# Nanobody edits against a Dcp1-like decapping protein from Ordospora

The site on this Dcp1-like decapping protein from Ordospora posed a mixed chemical problem. Aromatic side chains sat on its strands among lysines, glutamates and exposed backbone, so a binder had to cover nonpolar surface while also satisfying polar groups. The binder was a nanobody (VHH) of 119 residues. All structures and binding outcomes here were computed, and none was tested by experiment.

Target sequence: MNDRESQVLRSAIESMDSLLDEIEYVANFTCVYHYGGDKWLKMNVEGTFVMYRRKNMPLIVIRVLNRKSLDDFVFELSEETKLGMGESLMTLSNGEGGIYGLWFKSSEYPKEIMNHLKKEQFIVEHNPVDKSDLHE

Starting nanobody: QVQLAETGGGLVQPGGARTLSCAASESVDDLVLAGWYRQAPGKPRELVAEIYASGSTNYGDSLKGRFTISRDNAANTVNLQMNNLAPEDTALYYCNAHKLVLGSALEYWGQGTQVTVSS

Backbone model:
């Protein structure tokens, strides 16, 4: 991402969240799903993945800049957040809201995002997910 | 386990047209991404076209306009319309699909169907 694209992205995030401090990670494209108990349901949200730090709580926000409509996906990380990682999929949960899935075309994106969160000490819980233990 | 079956290959004259179909053993609406790749002898496999569950599409470089990907939910297929075919389009064409399961995404490939453009 070149300097002009970075400035445009920063301005866009700042217009939506005035407490933007620093953009921590960007992925070019992700698709958002919600787990409805027995299968993943699409949310009509796809676009640029942005993880950024804020000046005040919540300190980390994930936003998907939606190319399908004006309704972005916004997820605020907290100490109660559960994060999961599989092949090309990152899962997010804040408890009773269900599980969100962010799908990426490459398995490297979930790995890089999780590694970034670990280096910044924002990971509050790590529950490894073994596919053999999951119901479909 | 998603099974993918390609049909529609064969011999075609230069300038001709052909539709490839990929039948899936599960609803194509449940595939986060499905598409077509091709591989000519001695060349790497390359993206031809792909379609997301949302309906968004991408095409390989210089193929947009000649090739069109679509989903047919009634037939449960992912189709590739190829127009103005040339010898360089000769290749084995593969259907590809991605499905989300709890905790991960799984990738599936068909066995391929041959398209041969001969003068």
């Amino acid at each position: 991402m070149n300097d002009r694209e970075s400035q445009v992205l920063r301005s866009a995030i700042e217009s939506m969240d005035s407490l933007l401090d620093e953009i921590e990670y960007v992925a070019n494209f992700t698709c958002v799903y919600h787990y409805g108990g027995d299968k993943w349901l699409k949310m009509n949200v796809e676009g640029t993945f942005v993880m950024y730090r804020r000046k005040n709580m919540p300190l980390i926000v994930i936003r998907v800049l939606n190319r399908k409509s004006l309704d972005d996906f916004v997820f605020e990380l907290s100490e109660e957040t559960k994060l999961g990682m599989g092949e090309s999929l990152m899962t997010l949960s804040n408890g009773e809201g269900g599980i969100y899935g962010l799908w990426f075309k490459s398995s490297e994106y979930p790995k890089e995002i999780m590694n970034h969160l670990k280096k910044e000490q924002f990971i509050v819980e790590h529950n490894p997910v073994d596919k053999s233990d999951l119901h479909e | 386990q998603v099974q993918l079956a390609e049909t529609g290959g064969g011999l075609v004259q230069p300038g001709g047209a052909r539709t490839l179909s990929c039948a899936a053993s599960e609803s194509v609406d449940d595939l986060v991404l499905a598409g077509w790749y091709r591989q000519a002898p001695g060349k790497p496999r390359e993206l031809v076209a792909e379609i997301y569950a949302s309906g968004s599409t991408n095409y390989g470089d210089s193929l947009k306009g000649r090739f069109t990907i679509s989903r047919d939910n009634a037939a449960n297929t992912v189709n590739l319309q190829m127009n103005n075919l040339a010898p360089e389009d000769t290749a084995l064409y593969y259907c590809n699909a991605h499905k989300l399961v709890l905790g991960s995404a799984l990738e599936y490939w068909g066995q391929g169907t041959q398209v041969t453009v001969s003068s």

Residues were numbered sequentially along each chain, without an antibody numbering scheme. At the start, the binder's CDR1 paired aspartates with the target's Lys39 and Lys42, CDR2 reached target Phe29 and Glu46, and CDR3 lay along target Tyr33, Tyr35, Trp40 and the backbone of Gly86 and Glu87. All three loops touched target Trp103. Every edit was made in the binder, and each variant was compared with the incumbent, the best design up to that point.

## Leu102Tyr

The CDR3 edit Leu102Tyr ranked far lower than the starting design. Leucine had packed against target Tyr35, whereas the variant could not be placed reliably on the target. The longer, more rigid tyrosine may not have fitted the space beside that ring. Leucine stayed.

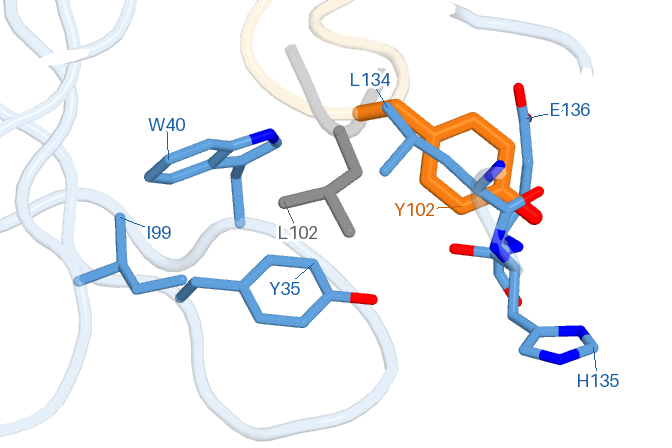
Leu102Tyr overlaid on the earlier pose near target Tyr35, Trp40 and Leu134, with the old side chain gray, the new one orange and target residues blue. The close-ups each come from a single predicted structure, whose polar contacts are dashed; some don't hold up in repeat predictions, and the text doesn't count them.

## Tyr52Ser and Ser54Asn

With Tyr52Ser and Ser54Asn in CDR2, predicted binding was much weaker. Tyr52 had rested on target Phe29, Cys31 and Trp103, and Ser54 had hydrogen-bonded to target Glu46. The variant adopted a different pose, in which both new residues hydrogen-bonded to target Glu14. Losing the ring plausibly released the loop from its site, although the edits were not separated. Neither was kept.

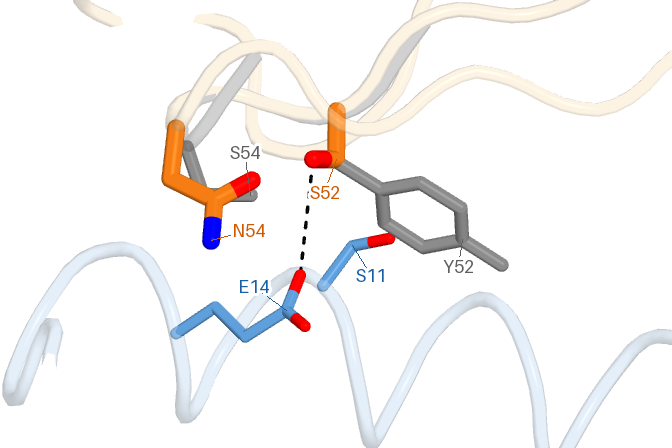
Tyr52Ser and Ser54Asn near target Ser11 and Glu14, with the old binder superimposed on the new pose.

## Gly103Thr

Gly103Thr, in CDR3, left the ranking essentially unchanged. Glycine had made a backbone-to-backbone hydrogen bond with target Gly86, while threonine packed against target Val129 instead. The exchange of a polar contact for a nonpolar one appeared to be even, and the starting design remained the incumbent.

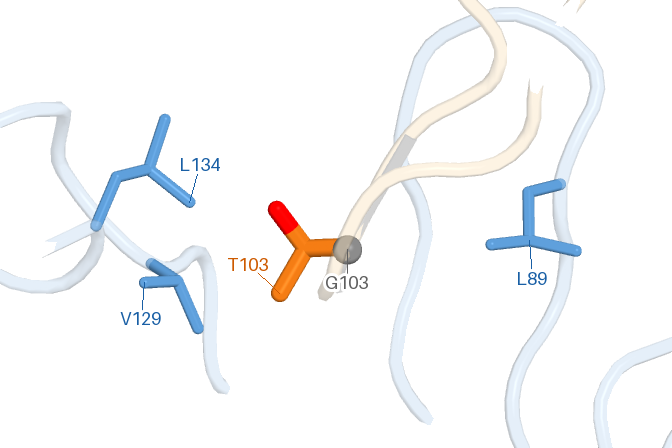
Gly103Thr with target Leu89, Val129 and Leu134.

## Asp30Lys and Tyr52Ile

The variant combining Asp30Lys in CDR1 with Tyr52Ile in CDR2 ranked far lower. No dependable pose was found. Lysine put a positive charge where aspartate had formed a salt bridge with target Lys39, and isoleucine lacked the flat face that had covered target Phe29, Cys31 and Trp103. Either change could have been responsible, and both were discarded.

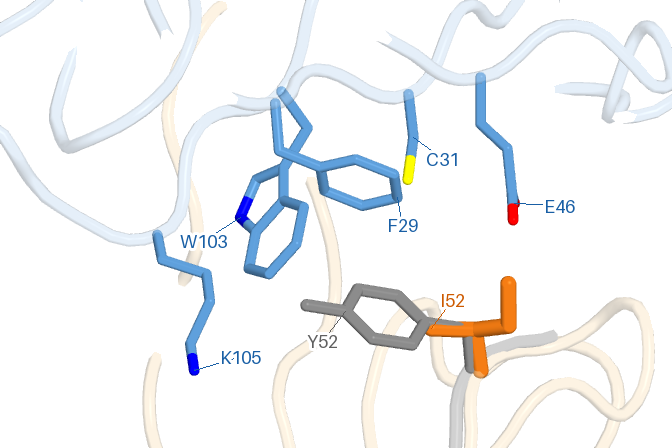
Tyr52Ile, with the variant laid onto the earlier pose, beside target Phe29, Cys31, Glu46, Trp103 and Lys105.

## Val101Leu

Predicted binding was about the same after Val101Leu in CDR3. Both residues hydrogen-bonded to target Trp40 through their backbone, a contact that needs no particular side chain. The bond between binder Gly103 and target Gly86 disappeared at no evident cost. The incumbent was retained.

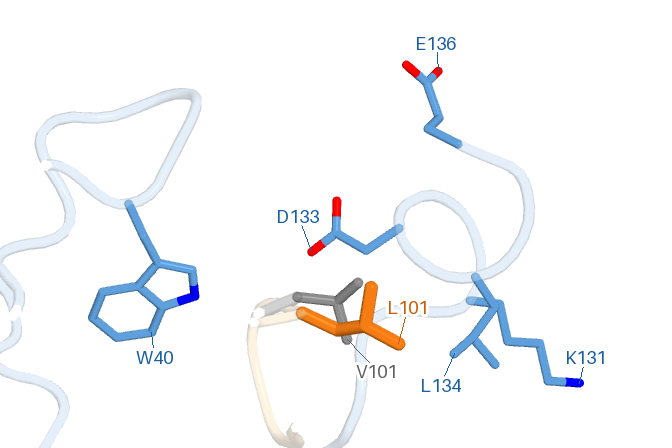
Val101Leu with target Trp40, Lys131, Asp133, Leu134 and Glu136.

## Val101Thr and Gly103Thr

Together, the CDR3 edits Val101Thr and Gly103Thr ranked higher, and this variant became the incumbent. Thr101 preserved the backbone bond to target Trp40, and Thr103 again traded the bond to target Gly86 for packing on target Val129. Threonine resembles valine in shape but carries a hydroxyl, which may have suited the polar surroundings of position 101. Gly103Thr alone had been neutral, so the gain seemed to require Val101Thr, but whether that edit would suffice alone was not tested.

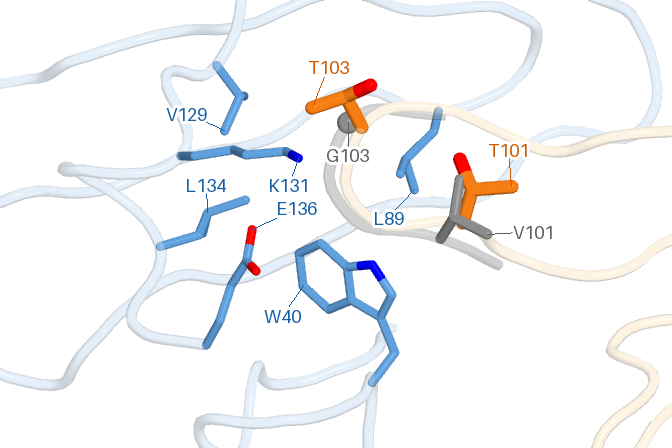
Val101Thr and Gly103Thr with target Trp40, Leu89, Val129, Lys131, Leu134 and Glu136.

## Leu33Ala

The CDR1 variant Leu33Ala was predicted to bind more tightly and was carried forward. Leucine had touched target Trp103 and Lys105, whereas alanine touched only the tryptophan. Binder Tyr52 now packed against Lys105 and hydrogen-bonded to it, while losing target Cys31, and binder Ser104 stopped packing on target Gly86. The smaller side chain probably gave the tyrosine and lysine room to meet.

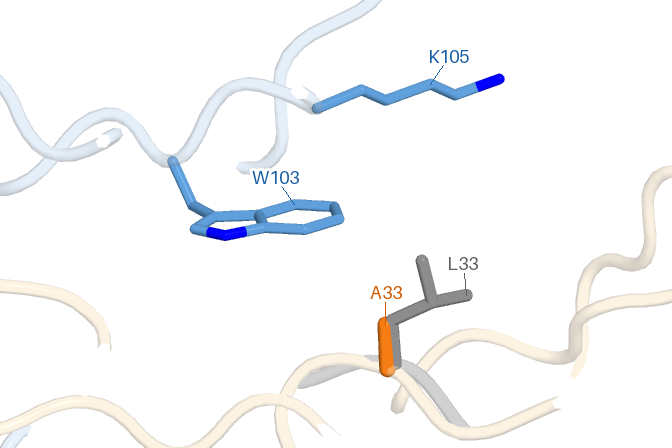
Leu33Ala with target Trp103 and Lys105.

## Tyr52Asn

Tyr52Asn in CDR2 ranked far below the incumbent and was dropped. Tyrosine had lain against target Phe29, Trp103 and Lys105 and hydrogen-bonded to the lysine, but with asparagine the complex had no well-defined pose. A short amide can form hydrogen bonds yet covers little aromatic surface. This single edit showed that changing position 52 was enough to disrupt the modelled interface.

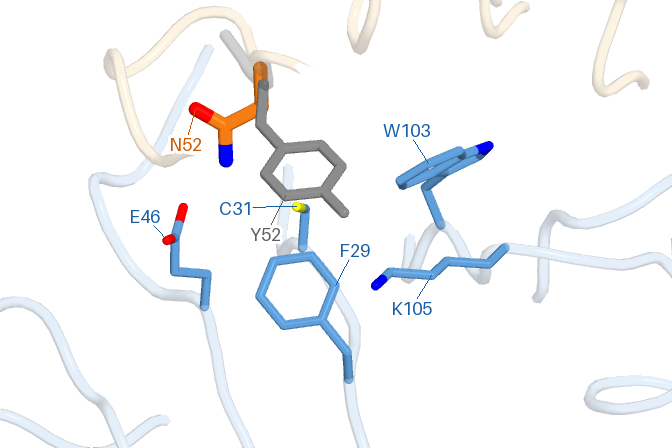
Tyr52Asn overlaid on the earlier pose among target Phe29, Cys31, Glu46, Trp103 and Lys105.

## Asp29Glu

Asp29Glu in CDR1 made no appreciable difference to the ranking. Aspartate had formed a salt bridge with target Lys42, whereas the longer glutamate found no stable partner on the target. The bridge therefore seemed to contribute little, as is common for ion pairs exposed to water. Aspartate remained in the incumbent.

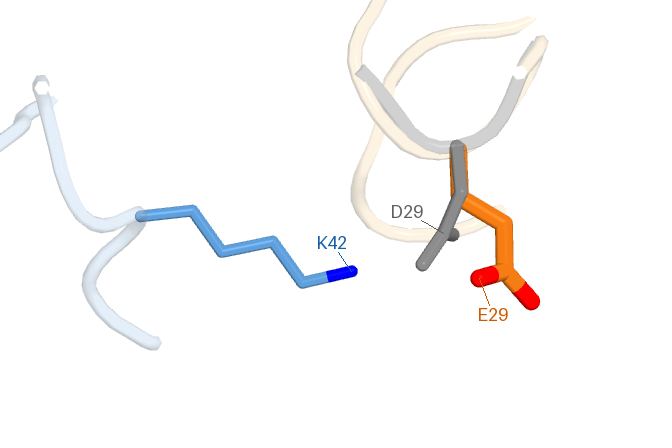
Asp29Glu beside target Lys42.

## Thr101Arg and Thr103Gly

Pairing Thr101Arg with Thr103Gly in CDR3 gave much weaker predicted binding. The threonines had supplied the backbone bond to target Trp40 and the packing on target Val129, and without them no convincing pose emerged. Glycine had been tolerated at position 103 in the starting design, which made the long, charged arginine the likelier cause, though it was not tested alone. Both threonines stayed.

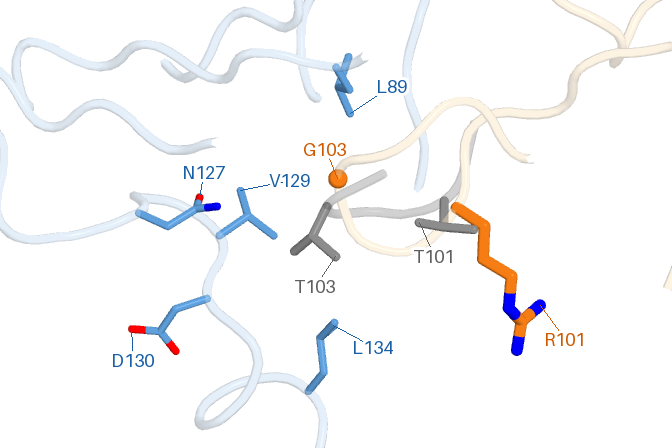
Thr101Arg and Thr103Gly laid onto the earlier pose near target Leu89, Asn127, Val129, Asp130 and Leu134.

## Tyr52Phe

The CDR2 variant Tyr52Phe ranked level with the incumbent, which kept its tyrosine. Phenylalanine preserved the packing on target Phe29, Trp103 and Lys105 but could not hydrogen-bond to the lysine. Set beside the serine, isoleucine and asparagine variants, this suggested that the ring mattered and the hydroxyl was dispensable. It also made that hydrogen bond an unlikely sole explanation for the gain from Leu33Ala.

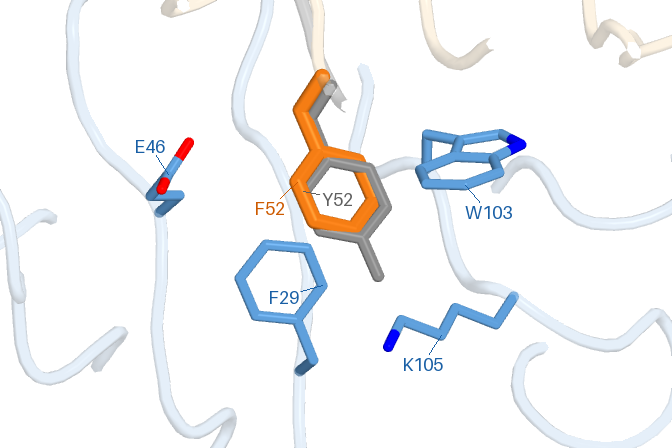
Tyr52Phe with target Phe29, Glu46, Trp103 and Lys105.

## Leu100Gln

After Leu100Gln in CDR3, the design ranked far lower. Leucine had nestled among target Tyr33, Trp40 and Trp103, while the glutamine variant lacked a credible pose. Glutamine is similar in size, so the likely problem was the cost of burying a polar amide among aromatic rings. The edit was not retained.

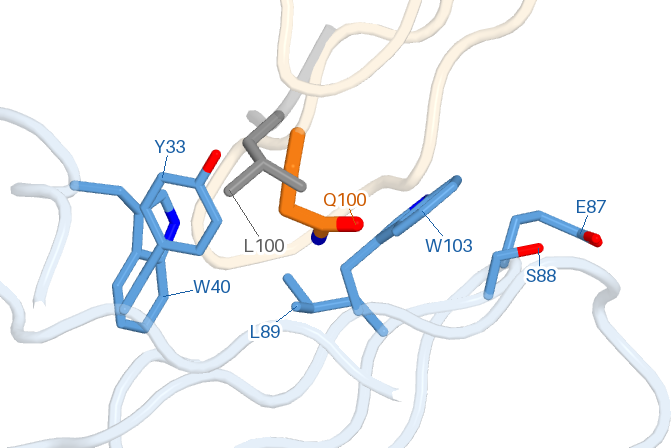
Leu100Gln superimposed on the earlier pose with target Tyr33, Trp40, Glu87, Ser88, Leu89 and Trp103.

## Ser54Asp and Ser56His

A variant carrying Ser54Asp and Ser56His in CDR2 was predicted to bind far more weakly. Both serines had hydrogen-bonded to target Glu46, and their replacement left the pose uncertain. Aspartate could have repelled the glutamate, and histidine could have crowded it, but the two effects could not be told apart. The serines were kept.

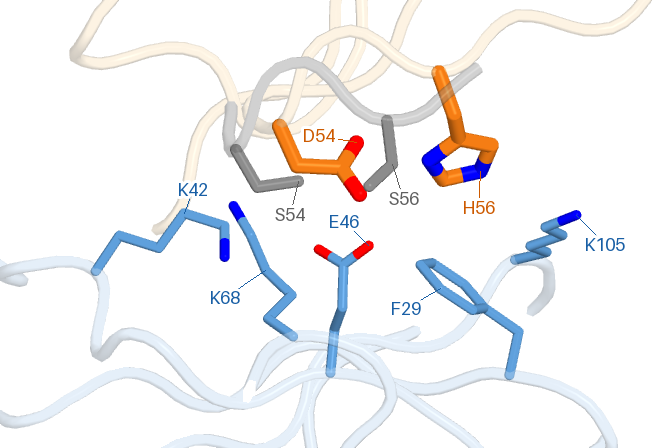
Ser54Asp and Ser56His with target Phe29, Lys42, Glu46, Lys68 and Lys105.

## Ala53Trp

Ala53Trp in CDR2 ranked lower and was set aside. Alanine had packed only on target Lys42, whereas tryptophan also reached target Tyr33, Trp40 and Leu41. Binder Leu100 gained contact with target Leu89, as did binder Ser104 with target Glu87. The broader contact did not account for the decline, although the bulky ring may have strained the fit of the loop.

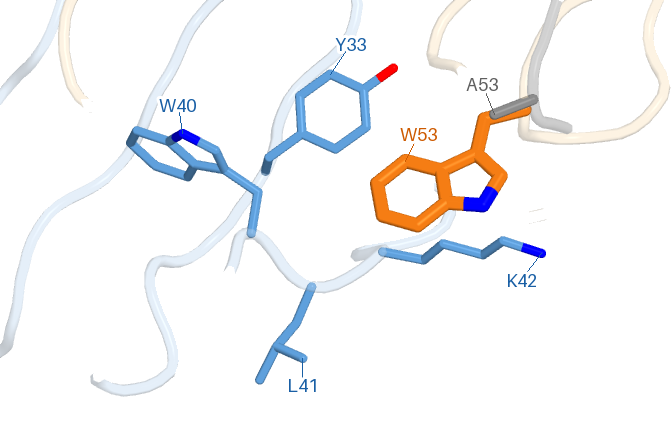
Ala53Trp with target Tyr33, Trp40, Leu41 and Lys42.

## Ser104Thr

Tighter binding was predicted for Ser104Thr in CDR3, which became the incumbent. Serine had hydrogen-bonded to the backbone of target Glu87, while threonine bonded to the backbone of target Gly86 and also packed against that residue. The backbone bond from binder Ala105 likewise moved from Glu87 to Gly86, and binder Leu100 reached target Leu89. The added methyl group seemed to seat the loop more snugly while preserving a hydroxyl.

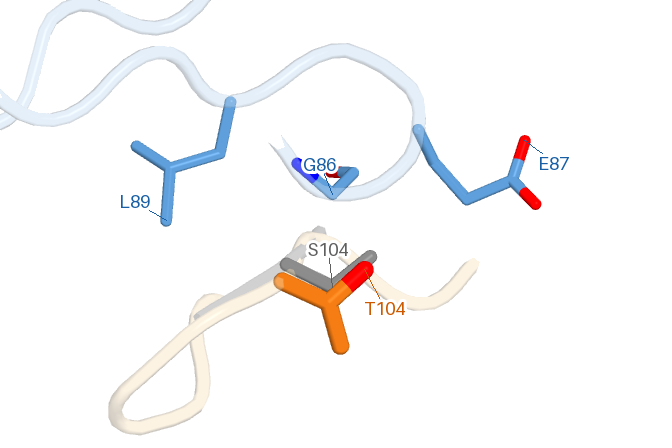
Ser104Thr with target Gly86, Glu87 and Leu89.

## Thr104Gly

Thr104Gly, at the same CDR3 position, ranked far lower, so threonine stayed. Without the hydroxyl and methyl that had engaged target Gly86, the residue only grazed target Gly86, Glu87 and Leu89. The backbone bond of binder Ala105 returned to Glu87, and binder Ala53 exchanged its packing on target Lys42 for a backbone hydrogen bond. Lost contact and greater loop flexibility were both plausible causes.

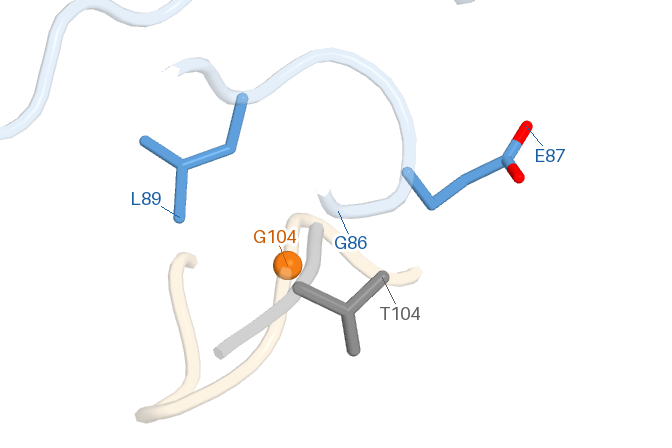
Thr104Gly with target Gly86, Glu87 and Leu89.

## Ala53Gly

With Ala53Gly in CDR2, the variant ranked higher and replaced the incumbent. Alanine had packed on target Lys42, whereas glycine hydrogen-bonded to it through the backbone, and binder Asp29 gained a backbone bond to the same lysine. Removing the methyl probably let the lysine approach both loops more closely. The order of glycine, alanine and tryptophan was consistent with a preference for small size here.

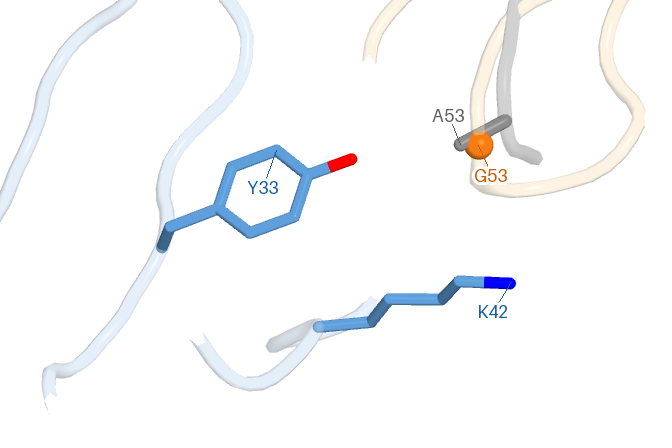
Ala53Gly with target Tyr33 and Lys42.

## Leu100Met

Leu100Met in CDR3 was predicted to bind about as tightly as the incumbent, and leucine was retained. Methionine made the same contacts with target Tyr33, Trp40, Leu89 and Trp103. Together with the glutamine result, this suggested that the pocket was more sensitive to polarity than to exact shape.

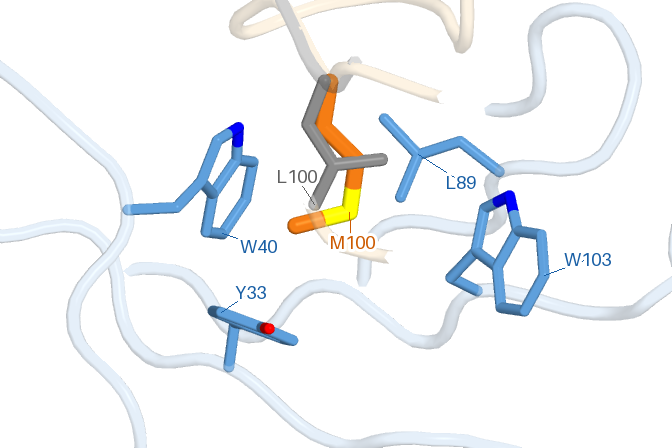
Leu100Met with target Tyr33, Trp40, Leu89 and Trp103.

## The resulting design and the target's preferences

The best design carried Leu33Ala, Ala53Gly, Val101Thr, Gly103Thr and Ser104Thr. It ranked far higher than the starting nanobody, and its interface was predicted with confidence.

Final nanobody: QVQLAETGGGLVQPGGARTLSCAASESVDDLVAAGWYRQAPGKPRELVAEIYGSGSTNYGDSLKGRFTISRDNAANTVNLQMNNLAPEDTALYYCNAHKLTLTTALEYWGQGTQVTVSS

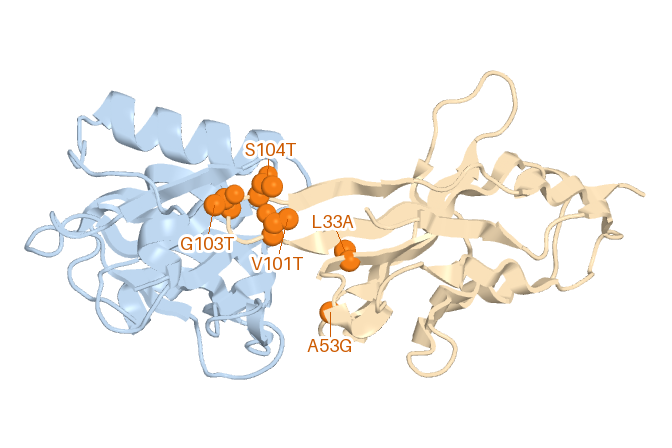
The whole final complex, with the target pale blue, the binder pale orange and side chains that differ from the start shown as orange spheres.

The predictions favored nonpolar cover for the target's aromatic residues. Binder position 52 needed a ring, tyrosine or phenylalanine, against target Phe29, Trp103 and Lys105. Position 100 needed an aliphatic group, leucine or methionine, among target Tyr33, Trp40, Leu89 and Trp103. Leucine at position 102 packed on target Tyr35 and Leu134. Binder Val32 and His98 also lay against target Trp103 but were never varied.

Around this core, the predictions favored small residues: alanine at binder position 33, and glycine at 53, where the backbone met target Lys42. Threonine at 104 offered target Gly86 both a hydroxyl and packing. Threonines at 101 and 103 helped as a pair, although the Val129 contact was not evident in the final model. Binder Ser54 and Ser56 at target Glu46, and Asp30 at target Lys39, appeared worth preserving, though each was changed only alongside another edit. Binder Arg71, in the framework, lay near the like charge of target Lys42 and went untested.

The predictions argued against removing the ring at binder position 52, placing a polar amide at 100, adding a large aromatic at 53 or 102, and stripping the side chain from 104. On weaker evidence from paired edits, they also disfavored positive charge at 30 or 101 and acidic or bulky replacements for the serines facing target Glu46.